Researcher: The target is the DNA starvation/stationary phase protection protein of Paenibacillus sp. YN15: MLKTDPRADLKPVLESLNQQVAEWTVLYMKWHHFHWYLTGENFFTLHEKFEQLYNEAALNLDELAERMLALDGAPASTLKECLSLAAVKEATGKESPDQMVESAWKDLEYIAGELSKGIELADEHKDDPTADMLTGLKGKVEKHIWMLKSYLK

The starting design is an antibody Fv: VH: EVKLVESGGDLVKPGGSLKLSCAASGFTFSNYWMSWVRQTPDKRLEWVATIVQNGSNDYYPDSVKGRFTISRDNAKNTLYLQMSSLKSEDTAMYYCARNSERSPFTLDYWGQGTTVTVSS VL: DIELTQSPSSLTVTAGEKVTMSCKSSQSLENPSINVESLTWYQQKPGQPPKLLIYWDDTRYSGVPDRFTGSGSGRDFTLTISSVQAEDLAVYYCQNNVSILGTFGAGTKLELK

Predicted starting complex, target first:
């Protein structure tokens, strides 16, 4: 019968957290680009929405990185490192306002899927604080997805 | 019971186009990154493309960038590789592969492959 | 680009022997963020697709026998088969997985007498 320390090997949990640090770092800059270069009839609304999003990205990446440190991990902390790990692509510089919104909700949908994987890994390793943190973040992400998709209807 | 079945490999002329398919079963396809890897006649392996689970982002090596497009239809549990401007060096066995949940840059299940031959 | 050099290109051994094969990287594969080496080993038996054998240098994939051991650090990695079985006839490939753009070694072919 198994009676091992369920937190003895947290490498999968740390990899999930490190991936998230990289993704939110890329999104932070990407949504600044959208915030700055947005034009058109919905400028004021979208300008404010992308500001909210990049401010939340900064908070999210810090919370995720600090969780890694609490688990004796070493979060990605250079832009080059984050770009090499993230699957979210940078802004192209050619997005229309509607394409910016579509890009944002699709990236967030991707993030929600990765958060689900991280929650499962944390549960398997009895890392309840990480599972709880990622669950809360997923709920916030899903709310943004609903809002951004609603804008495009 | 994970199963990946590639199809659509054929003989094509240089400059031609071809679309490969990969039917997935035995797992929740929409939760996984998916990749294409090719094995050339000299038995070397080369990563060709990766797509994230919802299709929002895709990646390619320089050797195929701009010529190949990976895509997926999660409703049909199917992965695709659209190839254009084919060259003789694209001649290979093309494998559909699933990225590991624990280490997404590694490939934990591979299909049997489909052969693409680019020849005059 | 990270270049992986596998040696030897082929080995011929008798069943029950211990074998080792090398994969050398042009750059460090150390990932200090999660304390792993970003190296993967695949096994490809004749007429079959590759199969995942070992990831993170030393972690066996589910169902892989204990006779397979990965080791190494930084740039130098070794796959060891402690007692070769007849079913281990295959080509073994290493792959870097530092990022999405992983490269493969040329392979080491294991043959049995």
């Amino acid at each position: 019968m198994l009676k091992t320390d369920p937190r003895a090997d947290l490498k999968p949990v740390l990899e999930s957290l490190n991936q998230q640090v990289a993704e939110w770092t890329v999104l932070y800059m990407k949504w600044h680009h959208f915030h700055w270069y947005l034009t058109g009839e919905n400028f004021f609304t979208l300008h404010e929405k992308f500001e909210q999003l990049y401010n939340e990205a900064a908070l999210n990446l810090d919370e995720l990185a600090e969780r890694m440190l609490a688990l004796d991990g070493a979060p990605a902390s250079t832009l080059k490192e984050c770009l090499s790990l993230a699957a979210v692509k940078e802004a192209t510089g050619k997005e229309s306002p509607d394409q910016m919104v579509e890009s944002a909700w699709k990236d967030l949908e991707y993030i929600a899927g990765e958060l689900s994987k991280g929650i499962e890994l944390a549960d398997e390793h009895k890392d309840d604080p990480t599972a709880d943190m990622l669950t809360g973040l997923k709920g916030k992400v899903e709310k943004h997805i609903w809002m951004l998709k609603s804008y495009l209807k | 019971e994970v199963k990946l079945v590639e199809s659509g490999g054929d003989l094509v002329k240089p400059g031609g186009s071809l679309k490969l398919s990969c039917a997935a079963s035995g797992f929740t396809f929409s939760n996984y990154w998916m990749s294409w890897v090719r094995q050339t006649p000299d038995k070397r392996l080369e990563w060709v493309a990766t797509i994230v689970q919802n299709g929002s982002n895709d990646y390619y090596p320089d050797s195929v960038k701009g010529r190949f497009t990976i895509s997926r239809d999660n409703a049909k549990n199917t992965l695709y590789l659209q190839m254009s401007s084919l060259k003789s060096e694209d001649t290979a066995m093309y494998y559909c592969a699933r990225n590991s949940e624990r280490s997404p840059f590694t490939l934990d299940y591979w299909g049997q492959g489909t052969t693409v031959t680019v020849s005059s | 680009d990270i270049e992986l050099t596998q040696s030897p290109s082929s080995l011929t051994v008798t069943a029950g022997e211990k074998v080792t094969m090398s994969c050398k990287s042009s750059q460090s594969l150390e990932n200090p963020s999660i304390n792993v080496e970003s190296l993967t080993w695949y096994q490809q038996k004749p007429g079959q697709p590759p199969k995942l054998l070992i990831y993170w240098d030393d972690t066996r994939y589910s169902g892989v026998p204990d006779r397979f051991t990965g080791s190494g650090s930084g740039r130098d990695f070794t796959l060891t088969i402690s007692s070769v079985q007849a079913e281990d006839l295959a080509v073994y490939y290493c792959q870097n997985n530092v990022s999405i753009l992983g490269t493969f070694g040329a392979g080491t072919k294991l043959e049995l007498k």

How does it sit?

Modeller: All structures and outcomes here are computed predictions, plausible but not verified by measurement. Numbering is sequential along each chain. Binder residues carry VH or VL, and unprefixed residues are the target's.

VH W33 and CDR-H2 cover the loop around A87 and the helix bearing Y110 and E114. CDR-H3 reaches L85, L121 and E124, while VL lies against K11, E15, A74 and S84.

Researcher: In CDR-H2, VH N57 rests on A87 and V88 and hydrogen-bonds to D107 and the K89 backbone. In CDR-L1, VL V36 touches K11. True or false: VH N57D with VL V36P would boost affinity.

Modeller: False; predicted affinity falls sharply, and no reliable pose emerges. Aspartate may repel D107, or proline may distort CDR-L1.

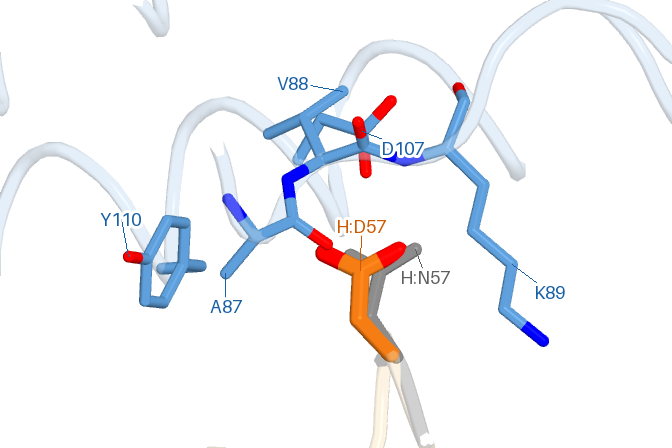
VH N57D is overlaid on the parent's pose near A87, K89 and D107, with the old side chain gray, the new orange and target residues blue. Each close-up shows one of several predicted models, with close polar atoms joined by dashes; some don't hold up in repeat predictions, and the text doesn't count them.

Researcher: In CDR-H2, VH V52 touches Y110 and VH S56 touches K106. Real talk, is VH V52D with VH S56R bad news for binding?

Modeller: Yes, predicted binding suffers. Aspartate still meets Y110, and arginine gains a salt bridge to D107 and hydrogen bonds to target S103. However, it approaches the positive K30, and VH N54 loses its hydrogen bonds. Those costs, or burying aspartate, may outweigh the gains.

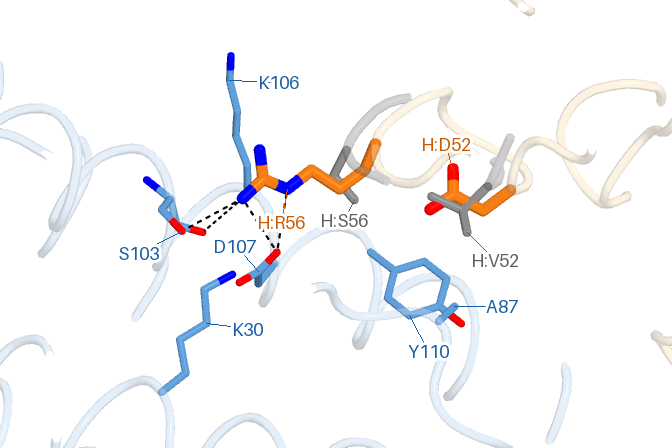
VH V52D and VH S56R are shown with target K30, S103, K106, D107 and Y110.

Researcher: VH Q53 and VH N54 both lie against Y110. The former hydrogen-bonds to E114 and the Y110 backbone, the latter to E109 and the K106 backbone. True or false: relative to the parent, VH Q53K with VH N54Q would favor binding.

Modeller: False; it is predicted to disfavor binding strongly. The design has no dependable pose, though I suspect longer side chains fit this hydrogen-bond network poorly.

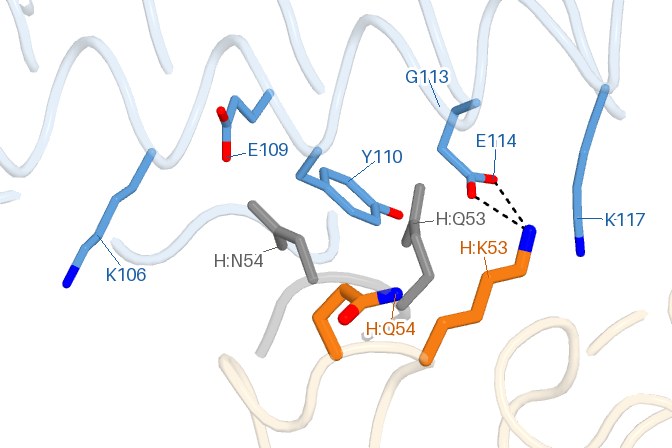
VH Q53K and VH N54Q are shown with K106, E109, Y110 and E114.

Researcher: VH F105 in CDR-H3 rests on L85, and VL P32 in CDR-L1 grazes A74. After VH F105I and VL P32D, how well does this design bind?

Modeller: Less well than before, the predictions suggest. Aspartate still only grazes A74, while isoleucine loses L85, perhaps lacking the ring's reach.

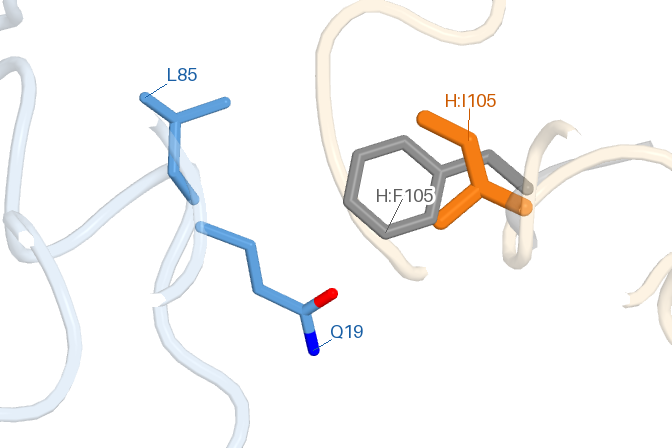
VH F105I is shown with Q19 and L85.

Researcher: VH W33 in CDR-H1 lies against A87, Y110 and E114, hydrogen-bonding to the last. VH N54 bonds to K106 and E109. True or false: VH W33N with VH N54Q would boost affinity.

Modeller: False; computed affinity goes down. The small asparagine hardly reaches the target, glutamine loses the hydrogen bonds, and VH N57 loosens from the A87 loop. Either mutation could be responsible.

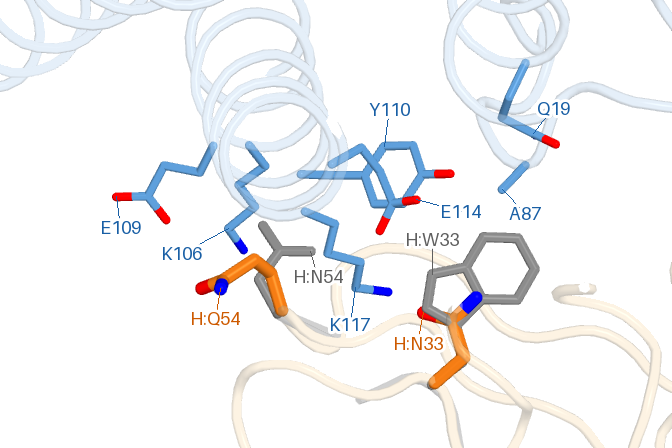
VH W33N and VH N54Q are shown with A87, K106, E109, Y110 and E114.

Researcher: In CDR-H3, VH R102 touches L121 and pairs with E124, while VH S103 brushes E15. Is VH R102F with VH S103N bad news?

Modeller: No, it's neutral news for predicted binding. Phenylalanine moves onto P12, and asparagine still brushes E15. The new packing may offset the lost salt bridge.

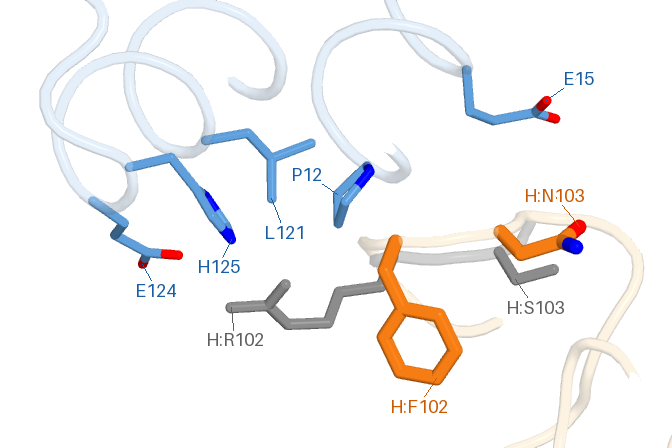
VH R102F and VH S103N are shown with P12, E15, L121 and E124.

Researcher: VH S56 touches K106, and VL W56 in CDR-L2 covers K11, P12 and E15. True or false: relative to the parent, VH S56T with VL W56F would favor binding.

Modeller: False; modelled binding is about the same. Threonine only skims the target and phenylalanine gives up P12, but a new salt bridge from VL D58 to K11 may compensate.

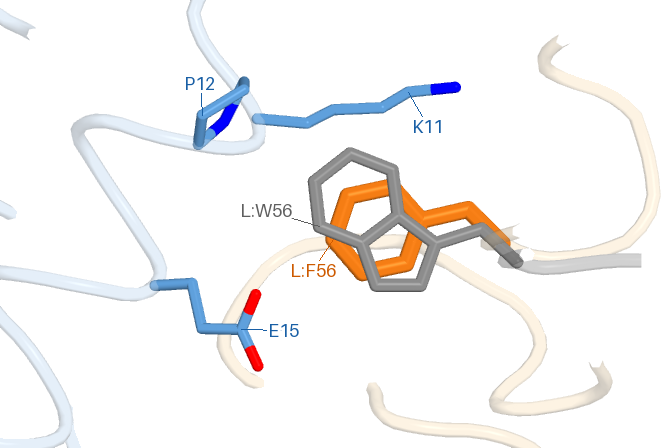
VL W56F is shown with K11, P12 and E15.

Researcher: VH Q53 bonds to E114 and the Y110 backbone, while VL D57 in CDR-L2 has no lasting contact. After VH Q53N and VL D57A, how well does it bind?

Modeller: About as well as before, by prediction. The shorter amide loses the backbone bond but keeps the Y110 packing and E114 bond, which seems sufficient. Alanine stays clear of the target.

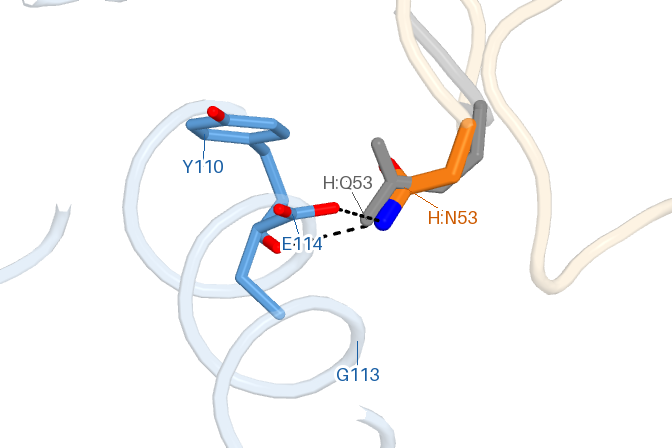
VH Q53N is shown with Y110, G113 and E114.

Researcher: The parent is still the starting design. VH Y59 in CDR-H2 touches A87 and K89 and bonds to the A86 and A87 backbone. VH N99 in CDR-H3 has no stable contact. True or false: VH Y59E with VH N99R would boost affinity.

Modeller: True, predicted affinity goes up, and this becomes the parent. VH E59 forms a salt bridge with K89, as does VH R99 with E114. Matching the target's charges probably helps, though neither mutation is tested alone.

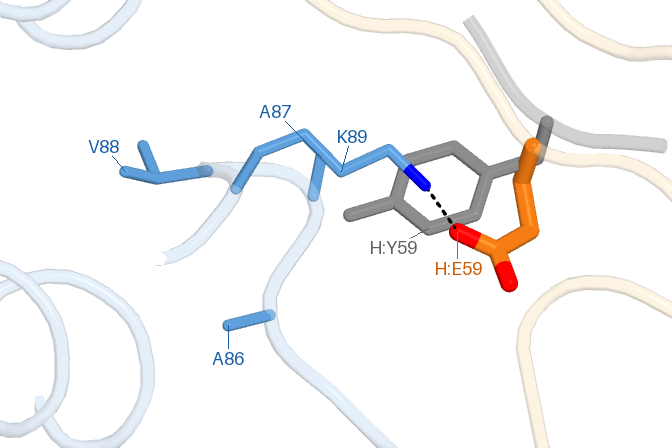
VH Y59E is shown with A86, A87, V88 and K89.

Researcher: VH Y32 in CDR-H1 grazes K117, VH F105 rests on L85, and VL W56 covers K11, P12 and E15. Real talk, are VH Y32K, VH F105H and VL W56F together bad news?

Modeller: Yes, modelled binding suffers. Lysine still grazes K117, histidine loses L85, and phenylalanine keeps only K11. VL W56F appeared earlier in a neutral design, so I suspect the lost L85 packing or the added positive charge near K117.

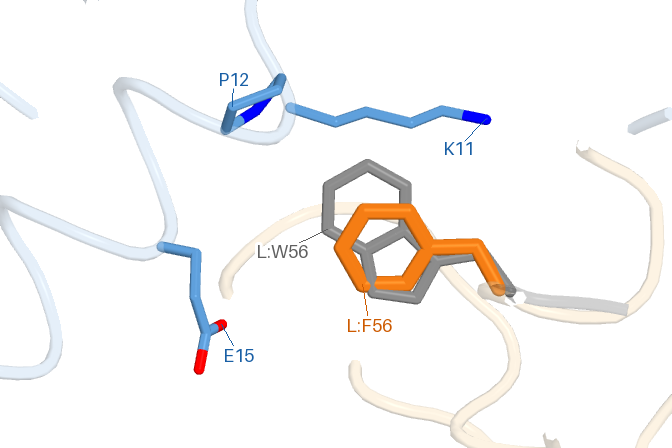
VL W56F is shown beside K11, P12 and E15.

Researcher: VH P104 in CDR-H3 now touches E15. In CDR-L3, VL I100 touches A87 and VL N97 has no regular partner. True or false: relative to the parent, VH P104W, VL N97S and VL I100K would favor binding.

Modeller: True in the predictions, and all three carry forward. Tryptophan spreads over E15, S16 and Q19, hydrogen-bonding to E114 and, through its backbone, to E15. Lysine bonds to the L83 and A86 backbone, while serine stays off the target. The broad ring and lysine's reach to backbone carbonyls may both contribute.

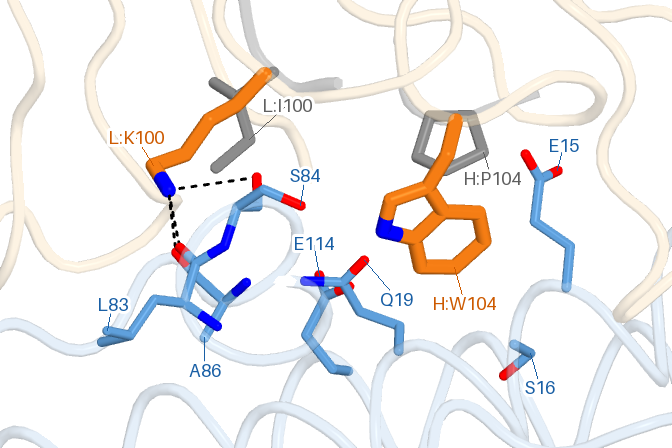
VH P104W and VL I100K are shown with E15, S16, Q19, L83, A86 and E114.

Researcher: VH S103 brushes E15, and VH F105 still meets L85. After VH S103T and VH F105L, how well does it bind?

Modeller: It is expected to bind less well than the parent. Threonine only brushes E15, leucine loses L85, and VH W104 slips off S16. Hydrophobicity alone seems unable to replace the phenyl ring.

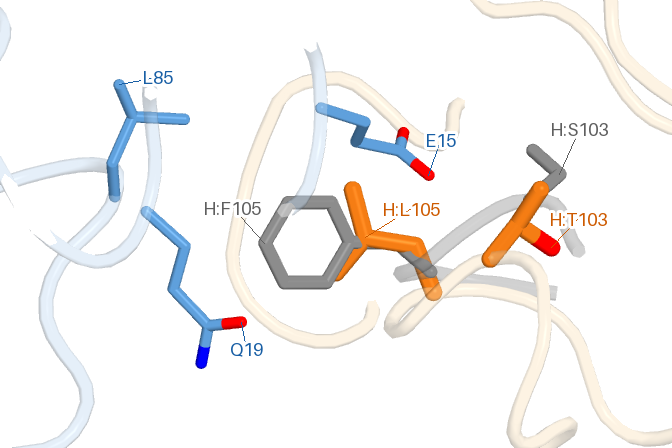
VH S103T and VH F105L are shown with E15, Q19 and L85.

Researcher: VH N54 bonds to K106 and E109, VH R102 pairs with E124, and VH S103 skims E15. True or false: VH N54F, VH R102K and VH S103Y would boost affinity.

Modeller: False; predicted affinity drops steeply. Lysine keeps the E124 bridge and tyrosine still skims E15, but phenylalanine disengages and VH N57 loses its D107 bond. Disruption of CDR-H2 is the likeliest cause.

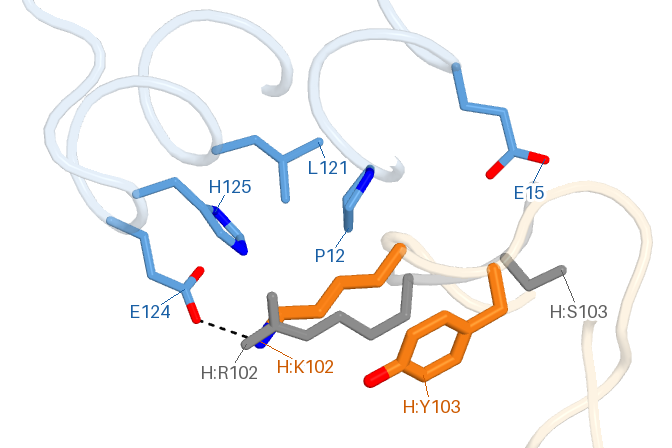
VH R102K and VH S103Y are shown with E15, L121 and E124.

Researcher: In this parent, VH E59 no longer holds K89 steadily, and VH D108 in CDR-H3 has no stable contact. Is VH E59Y with VH D108G bad news?

Modeller: No, good news: predicted binding rises, making this the parent. The restored tyrosine only grazes A87 and glycine stays off the target, so their own contacts don't explain it. Elsewhere, VH S103 bonds to E15 and the VH E101 backbone to K117, so glycine may let CDR-H3 settle differently.

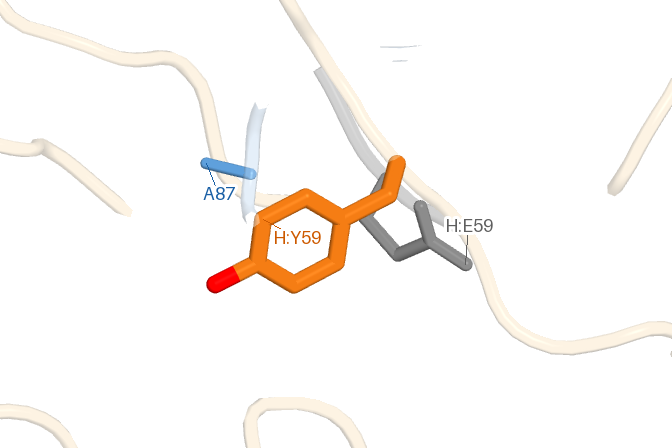
VH E59Y is shown with A87.

Researcher: VH N54 retains its bonds to K106 and E109, and VH F105 its contact with L85. True or false: relative to the parent, VH N54R with VH F105L would favor binding.

Modeller: False; computed binding is far weaker. Arginine forms a salt bridge with E109 but gives up the K106 backbone and Y110, and leucine again loses L85. The charge pair apparently cannot repay the lost fit.

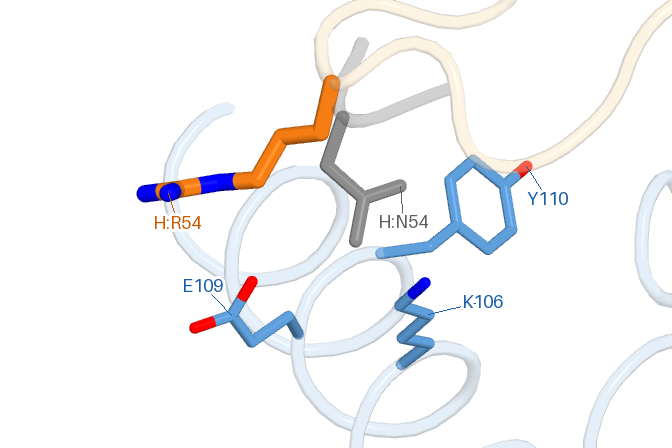
VH N54R is shown with K106, E109 and Y110.

Researcher: Which design is best overall?

Modeller: The one carrying VH N99R, VH P104W, VH D108G, VL N97S and VL I100K, with VH Y59 restored. Its interface is confidently modelled, and it is predicted to bind far better than the start: VH: EVKLVESGGDLVKPGGSLKLSCAASGFTFSNYWMSWVRQTPDKRLEWVATIVQNGSNDYYPDSVKGRFTISRDNAKNTLYLQMSSLKSEDTAMYYCARRSERSWFTLGYWGQGTTVTVSS VL: DIELTQSPSSLTVTAGEKVTMSCKSSQSLENPSINVESLTWYQQKPGQPPKLLIYWDDTRYSGVPDRFTGSGSGRDFTLTISSVQAEDLAVYYCQNSVSKLGTFGAGTKLELK

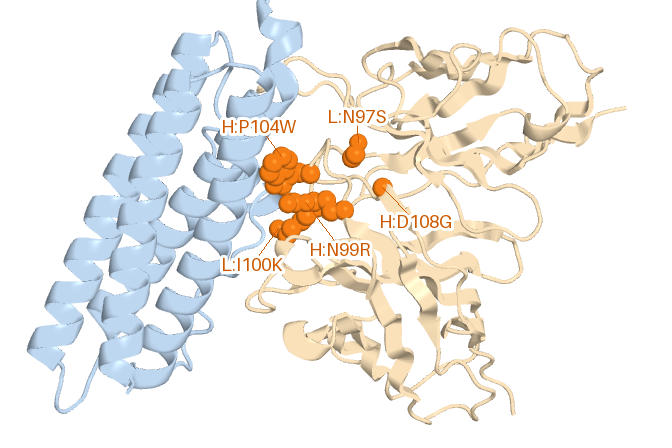
The final complex is shown with the target pale blue, the binder pale orange and side chains differing from the start as orange spheres.

Researcher: What does this target want from a binder?

Modeller: The predictions favor aromatic packing: VH W33 on A87 and Y110, VH F105 on L85, and VH W104 spanning the helices bearing E15 and E114. They favor short amides at VH N54 and VH N57, and long positive side chains at VH R99, facing E114, and VL K100, facing the backbone around L83. Glycine at VH 108 may help indirectly. VH 53, VH 102 and VL 56 appear to allow some variation.

They argue against shrinking VH W33, enlarging VH N54, placing an acid beside D107, or replacing VH F105 with isoleucine, leucine or histidine. Because the mutations come in groups, each preference remains an inference.